# Shaping a minibinder for a Strongyloidea SH2 domain protein

The surface this binder covers is a patchwork of short helices, loops and a little strand, where leucines and isoleucines sit beside histidines, glutamines and exposed backbone. It belongs to an SH2 domain-containing protein from Strongyloidea. The binder has 63 residues and three helices.

Target sequence: MVNHYASAVTVQVSASKTPPHRRVSLLERIVRSHPIWYLQHLGRPAATHLLKQMEPGNFIVRSSSKPGCMAISVRLPNEHEALTDHYIVQYGARGNVIRLESSPYSFSSLPLLIEHYCLHPEELQICLCLPYAVLACQTTKELQSLALLGQGKCVVEV

Starting binder: MTEEEKSLIAFLSVLMLEKNIEERKSFVRSLKKDLSPDFFKKVIEVWKENGLLKGIEGVENEQ

Structure prediction before any mutation:
């Protein structure tokens, strides 16, 4: 991989048309958007169906048929034969050692795992990428409002 | 609503926010076909309360 940082850095940094009024870190965005990407009751077919509506690199963390595991489903670039790719997420006995199956990289939390793979593709075919609506938020308040849309009574300017 | 329903509505709302007006109309029509009537109603209620149907009012009653 000759240009392994270009896609992640370019999407997050070069997409800004105006300077953020207040910078929100990638990790904070991942944590605050948890209800959006964490759909643990979805199976693989449902996640694949939903990812048809999303951009390359967008992802869903969902249930896995393997005991003690979850999965990450990722939307692949349009030139790929398959629409999505799927990775098993393994949890250690205490839930504080988290890794993709067979990966040399382990993390202390799911958000840290996701952050790493947003910045470094490693064994993935594409870096993970949060939805643009999440990336466009300028403040913590906006992120909270977006994540709470499913609970009703949340006002969001479109 | 269940926690699963809340998360799915949040997910669908993110998709909705990323669409232009014509795409939003198409999306609402698609969801009406694909989702159970009860869940579709919940999605529409949340979207009305949050202004996400602005500019496409009535599309939820088509087809």
């Amino acid at each position: 991989m000759v240009n392994h940082y270009a896609s992640a850095v370019t999407v997050q940094v070069s997409a800004s048309k105006t300077p953020p009024h207040r910078r929100v870190s990638l990790l904070e965005r991942i944590v605050r958007s948890h209800p959006i990407w964490y759909l643990q009751h979805l199976g693989r077919p449902a996640a694949t169906h939903l990812l048809k509506q999303m951009e390359p690199g967008n992802f869903i963390v969902r249930s896995s048929s393997k005991p003690g595991c979850m999965a990450i489903s990722v939307r692949l670039p349009n030139e790929h034969e398959a629409l999505t790719d799927h990775y098993i997420v393994q949890y250690g006995a205490r839930g504080n050692v988290i890794r993709l199956e067979s990966s040399p990289y382990s993390f202390s939390s799911l958000p840290l795992l996701i952050e790493h793979y947003c910045l470094h593709p490693e064994e993935l075919q594409i870096c993970l990428c949060l939805p643009y609506a999440v990336l466009a938020c300028q403040t913590t308040k906006e992120l909270q409002s977006l994540a709470l849309l499913g609970q009703g009574k949340c006002v969001v300017e479109v | 609503m269940t926690e699963e329903e809340k998360s799915l509505i949040a997910f669908l709302s993110v998709l909705m926010l990323e669409k232009n007006i014509e795409e939003r109309k198409s999306f609402v029509r698609s969801l009406k076909k694909d989702l159970s009537p009860d869940f579709f109603k919940k999605v529409i209620e949340v979207w009305k309360e949050n202004g996400l149907l602005k500019g496409i009012e009535g599309v939820e009653n088509e087809q």

Nothing here has been made or tested in a lab, so every structure and every effect on binding is a prediction.

At the start, the binder's first helix runs across the target, with F11 among target L39, L50, M54 and I60, and E18 beside target Y132 and A133. Its third helix reaches target L149 and G152. Each variant is compared with the baseline, the best design up to that point. Substitutions always refer to the binder.

## 1. What do E4→S and F27→L do together?

E4, in the first helix, rests against target H41 and hydrogen-bonds to it. F27, in the second, leans on target Q53.

Prediction: The pair is beneficial and becomes the baseline. S4 stays against H41 without the hydrogen bond, L27 only grazes Q53, and binder E18 gains contact with target P131. That gain may help, but the effects of the two substitutions cannot be separated.

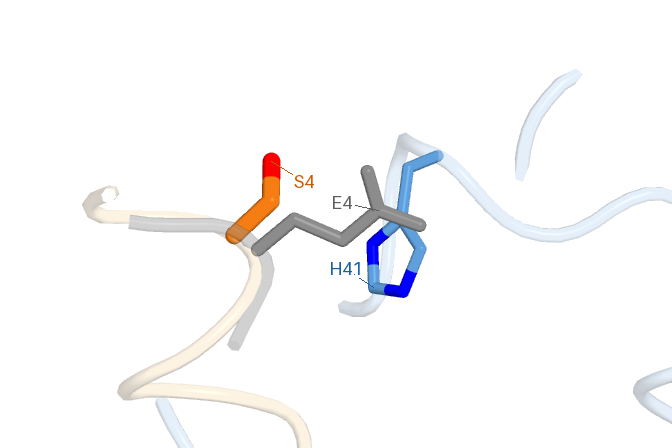
E4→S beside target H41, with the old side chain in gray, the new one in orange and target residues in blue. Throughout, dashed lines are the polar contacts of just the one model drawn; only those that persist from model to model count as bonds in the text.

## 2. Does I21→K matter?

I21 sits in the second helix and makes no lasting contact with the target.

Prediction: The substitution is neutral, and the baseline stays. K21 also keeps clear of the target, which probably explains why trading a hydrophobic side chain for a charged one changes so little.

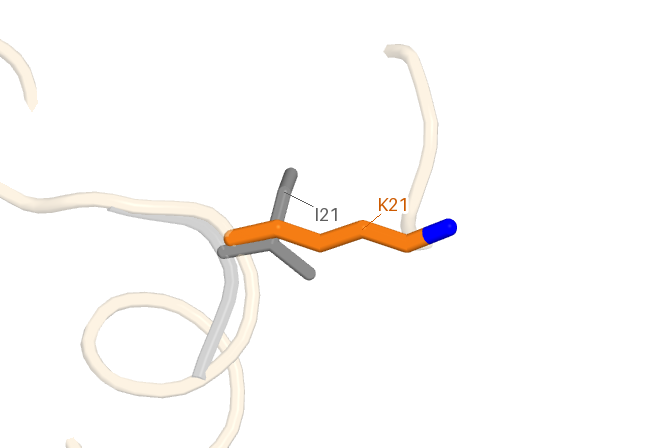
I21→K, with no target residue near enough to draw.

## 3. What happens with L8→F?

L8, in the first helix, only brushes target L39, H41 and L50.

Prediction: A strongly beneficial change, and F8 joins the baseline. The ring settles against all three residues, and binder S7 gains a hydrogen bond to the backbone of target P35. The larger, flat side chain appears to fill space that leucine leaves open.

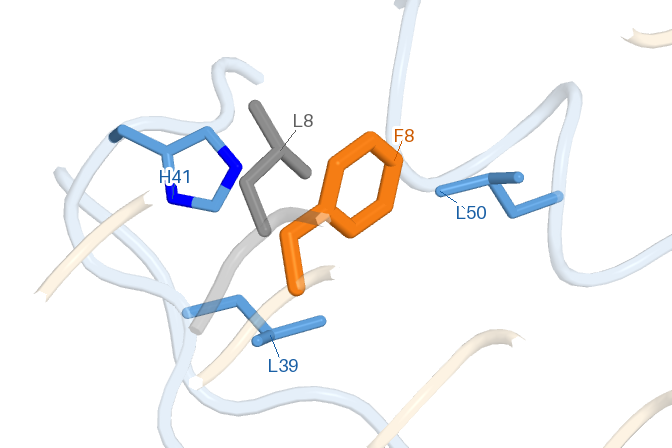
L8→F among target L39, H41 and L50.

## 4. How does E18→I fare?

E18, at the end of the first helix, lies against target P131, Y132 and A133, and hydrogen-bonds to the backbone of the last two.

Prediction: Isoleucine is strongly deleterious and is not kept. I18 makes only glancing contact with target Q53, Y132 and A133, although binder L15 gains target M54 and binder L17 gains A133. A hydrocarbon side chain cannot replace glutamate's hydrogen bonds, the likely source of the loss.

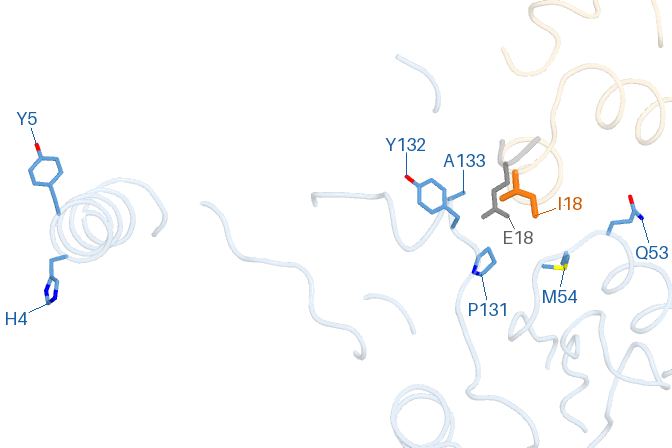
E18→I near target Q53, P131, Y132 and A133.

## 5. What about M1→H?

M1, in the loop that begins the binder, lightly touches target G150.

Prediction: This variant is deleterious, so methionine stays. H1 has no stable contact with the target. So faint a lost contact does not readily explain the result.

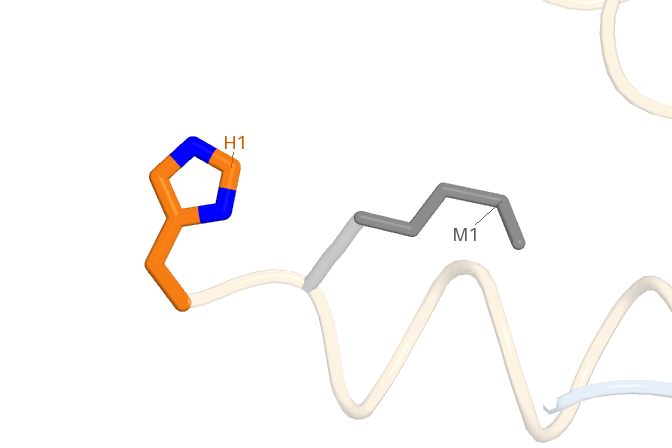
M1→H, with the old binder overlaid on the new pose and no target residue close enough to draw.

## 6. How do M1→L, K6→S and F8→V combine?

M1 grazes target G150. In the first helix, K6 rests on target G150 and Q151, and F8 on target L39, H41 and L50.

Prediction: Together they are strongly deleterious, and none is kept. L1 brushes G150 and Q151, and S6 hydrogen-bonds to the G150 backbone. V8 hardly reaches target L39 and L42, while binder S7 no longer rests on target P35. Losing the ring is a plausible cause, though the other substitutions may contribute.

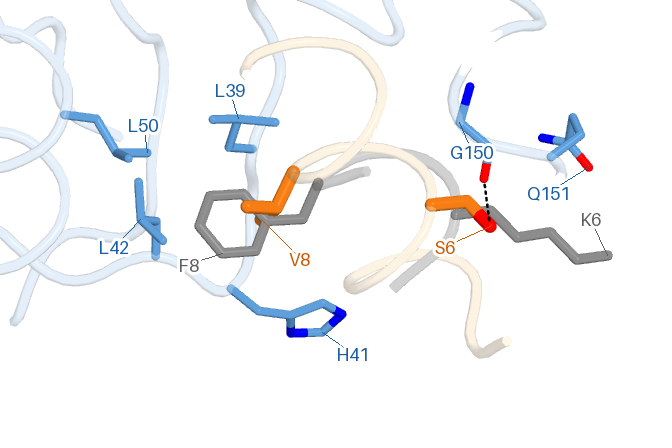
F8→V and K6→S with target L39, H41, L42, L50, G150 and Q151.

## 7. What does L17→Y do?

L17, late in the first helix, sits in loose contact with target L146 and L149.

Prediction: The effect is strongly deleterious, and leucine remains. Y17 lies against target A133 and V156, while binder L15 moves from target Q53 to M54. The bulky ring may disturb how the helix sits, but the contacts alone do not account for so large a penalty.

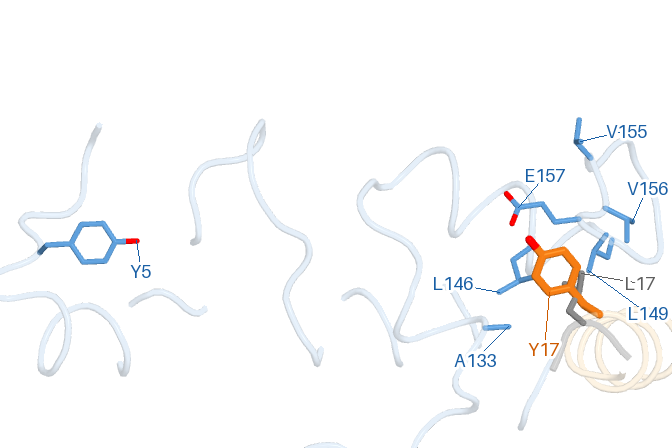
L17→Y near target A133, L146, L149 and V156.

## 8. What follows from F8→Y, L17→F and N50→D?

F8 lies against target L39, H41 and L50, and L17 skims target L146 and L149. Binder N50, in the third helix, rests on L149.

Prediction: This combination is strongly deleterious and is dropped. The binder cannot be placed reliably, so there are no new contacts to interpret. An added hydroxyl, a bulkier side chain and a new negative charge arrive together, and any could be responsible.

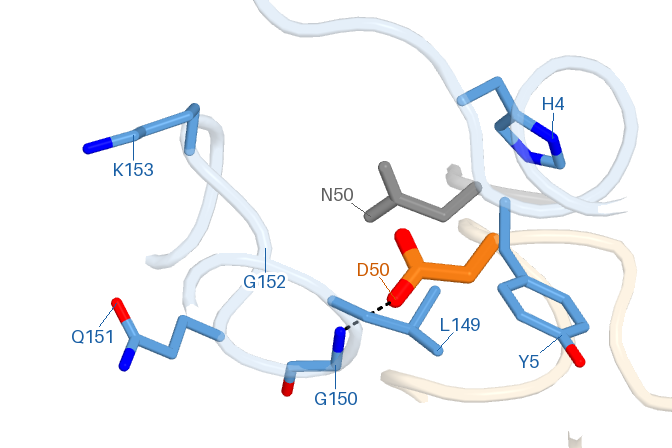
N50→D beside the target stretch from L149 to K153.

## 9. Where does F11→L lead?

F11, midway along the first helix, nestles among target I36, L39, L50, M54 and I60.

Prediction: Leucine is deleterious, leaving the baseline unchanged. L11 loses L50 but keeps the other neighbours. It has suitable chemistry for this hydrophobic pocket, yet probably too little bulk to span it.

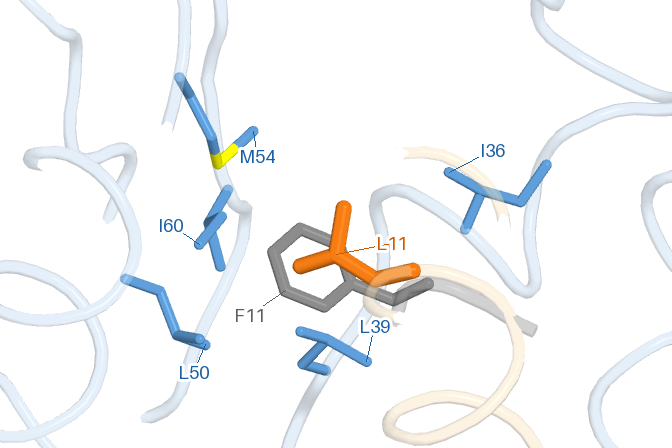
F11→L among target I36, L39, L50, M54 and I60.

## 10. And F11→V?

The same phenylalanine, surrounded by target I36, L39, L50, M54 and I60, now becomes a short, branched residue.

Prediction: Valine is strongly deleterious, so F11 stays. V11 touches L39, L50 and M54 but misses I36 and I60. The binder also shifts, pulling K6 off target G150 and Q151 and breaking the hydrogen bond from S7 to target P35. The trend from phenylalanine to leucine to valine suggests that filling this pocket helps seat the whole helix.

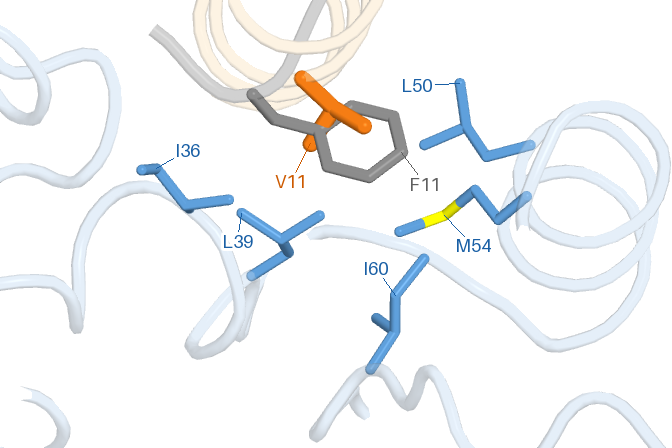
F11→V with target I36, L39, L50, M54 and I60.

## 11. What is the effect of F8→W?

F8's single ring, which contacts target L39, H41 and L50, gives way to a double ring.

Prediction: The variant is strongly deleterious and is set aside. No dependable bound arrangement emerges. Tryptophan may be too large for the site, though there is no trustworthy structure to confirm it.

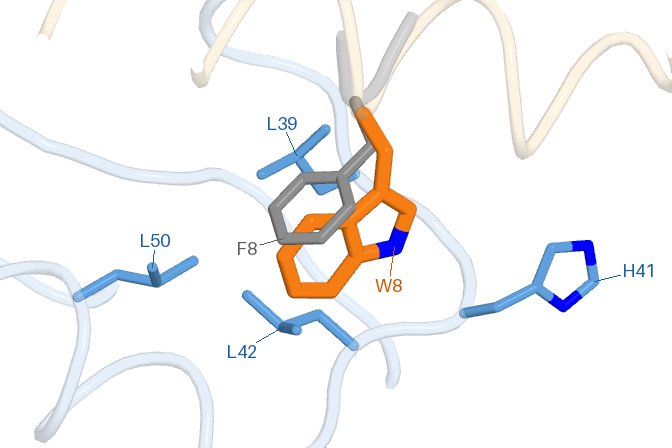
F8→W near target L39, H41, L42 and L50.

## 12. How do K6→G and F8→M fare?

K6 lies along target G150 and Q151, while F8 meets target L39, H41 and L50.

Prediction: The pair is deleterious, and neither carries forward. G6 scarcely contacts its neighbours, and M8 rests on target L42 and L50, away from L39 and H41. Glycine tends to destabilize helices and methionine lacks a rigid, flat face, so either could contribute.

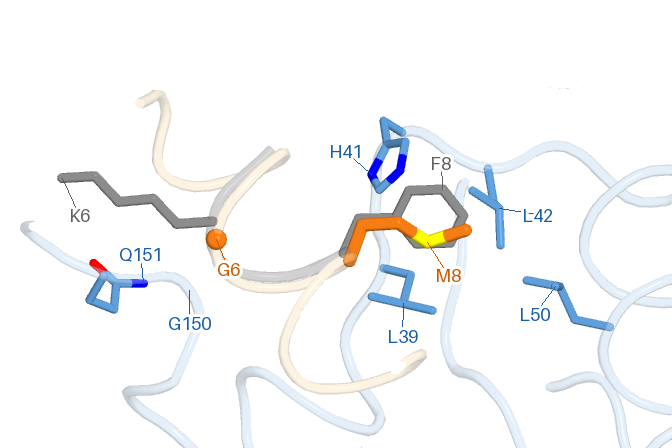
F8→M and K6→G with target L39, H41, L42, L50, G150 and Q151.

## 13. What does F8→Y do alone?

This substitution adds just a hydroxyl to the ring that sits against target L39, H41 and L50.

Prediction: That addition is strongly deleterious, and F8 is retained. Y8 contacts target L42 and L50 but leaves L39 and H41. The hydroxyl may be too polar or too long for this leucine-lined site. It could also account for the result of variant 8, without clearing the other substitutions there.

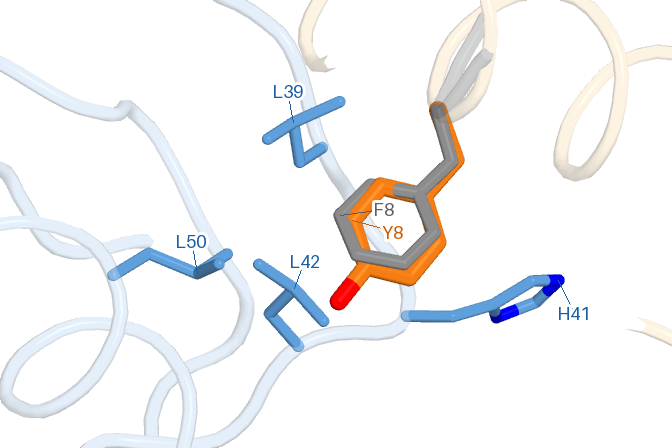
F8→Y among target L39, H41, L42 and L50.

## 14. What about S7→V with I9→V?

Both sit in the first helix. S7 rests on target P35 and hydrogen-bonds to the backbone of P35 and Y38, while I9 lies against target G150.

Prediction: The two valines are strongly deleterious and are discarded. The binder's position becomes uncertain. Valine cannot make serine's side-chain hydrogen bonds and is shorter than isoleucine, but this variant cannot show which matters more.

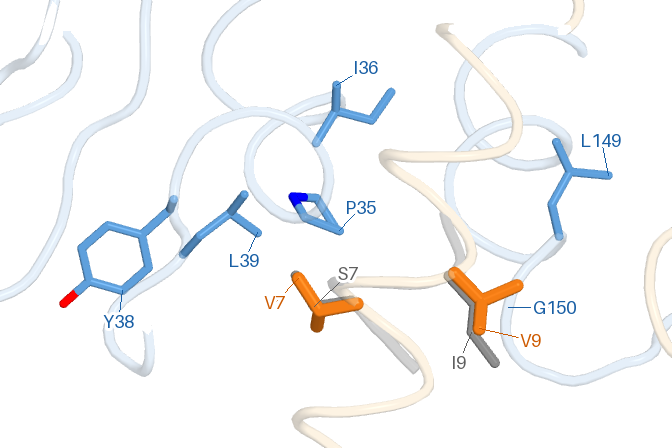
S7→V and I9→V near target P35, Y38, L149 and G150.

## 15. How do S4→E, I21→K and W47→F combine?

S4 rests against target H41. Neither I21, in the second helix, nor W47, in the third, has a persistent target contact.

Prediction: The trio is beneficial, and all three enter the baseline. E4 restores the hydrogen bond to H41, while K21 and F47 stay off the target. Binder V46 and E49 gain target G150 and G152 respectively, K6 loses G150, and L15 trades target Q53 for M54.

The restored bond may help, or F47 may let the third helix settle differently. I21→K was neutral alone, and variant 1 improved while removing E4, so no single substitution earns the credit.

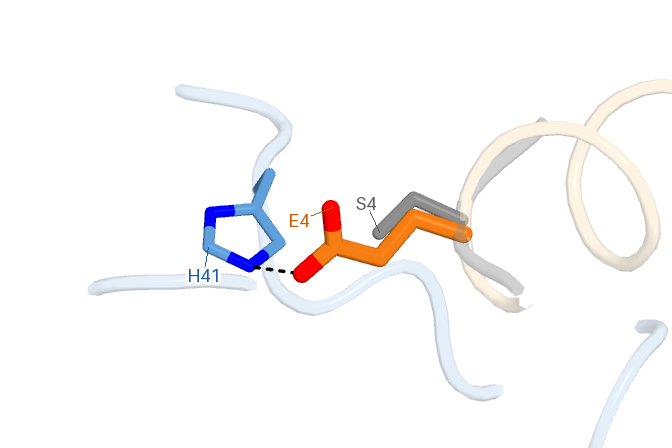
S4→E beside target H41.

## 16. What comes of S7→A, F11→L and E49→Y?

S7 touches target P35 and hydrogen-bonds to the P35 and Y38 backbone. F11 sits among target I36, L39, L50, M54 and I60. E49, in the third helix, meets target G152.

Prediction: The set is strongly deleterious, and the baseline holds. A7 keeps P35 without the hydrogen bonds, L11 again loses L50, and binder F8 loses L39. Y49 reaches target G152 and K153. F11→L was already unfavorable alone, and losing serine's hydroxyl may add to the cost, though Y49's share is unknown.

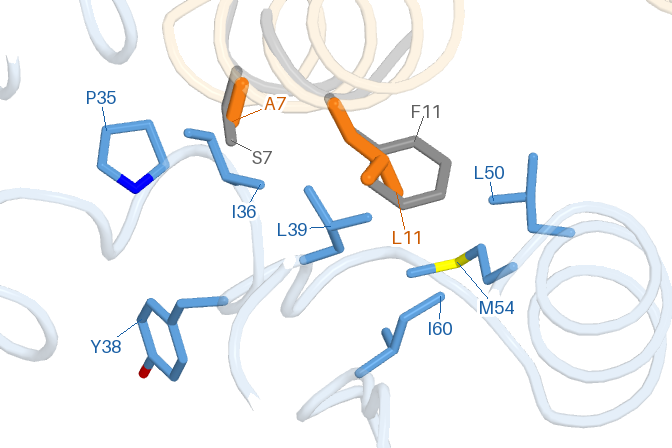
F11→L and S7→A with target P35, I36, Y38, L39, L50, M54 and I60.

## 17. How does E18→L fare?

E18 contacts target P131, Y132 and A133, with hydrogen bonds to the Y132 and A133 backbone.

Prediction: Leucine is strongly deleterious and is not adopted. L18 leaves that site and rests on target Y5. Both hydrophobic replacements at this position fare badly, pointing to a need for hydrogen bonding.

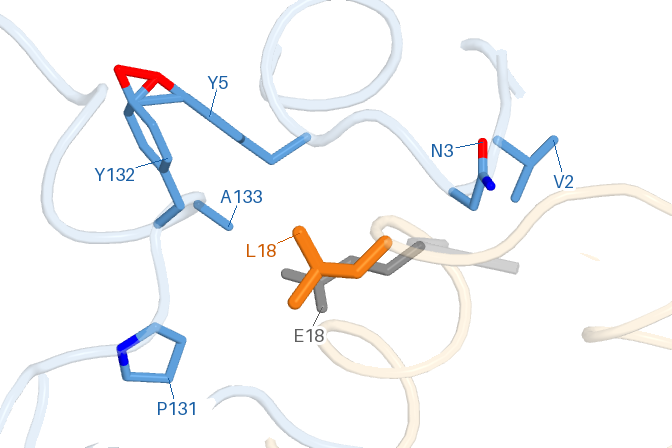
E18→L near target Y5, P131, Y132 and A133.

## What this target wants from a binder

The best design is variant 15, which is predicted to be far better than the start and has a confidently modelled interface. It carries L8→F, I21→K, F27→L and W47→F, with position 4 back at glutamate.

Final binder: MTEEEKSFIAFLSVLMLEKNKEERKSLVRSLKKDLSPDFFKKVIEVFKENGLLKGIEGVENEQ

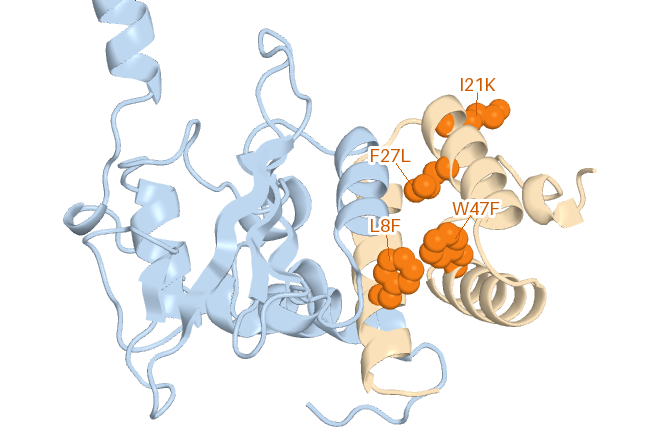
The final complex, with the target in pale blue, the binder in pale orange and side chains that differ from the start as orange spheres.

The predictions favor a first helix anchored by two phenylalanines. Binder F8 finishes against target L39, L42 and L50, while F11 fills the pocket formed by target I36, L39, L50, M54 and I60. Size matters at both: leucine does less well at either, valine is poor at 11, and tyrosine and tryptophan are strongly disfavored at 8.

Around those rings, the predictions favor polar side chains that reach the target's backbone. Glutamate at 18 bonds to target Y132 and A133, and is the clearest case. Serine at 7 bonds to target P35 and Y38, though it was only replaced alongside other substitutions. Binder E4 at target H41, and the third helix along target L149 to G152, add contacts whose individual value is unresolved.

Position 21 tolerates lysine, whereas histidine at 1 and tyrosine at 17 are disfavored. Above all, the predictions argue against shrinking or enlarging the anchoring rings, and against trading backbone hydrogen bonds for hydrophobic bulk.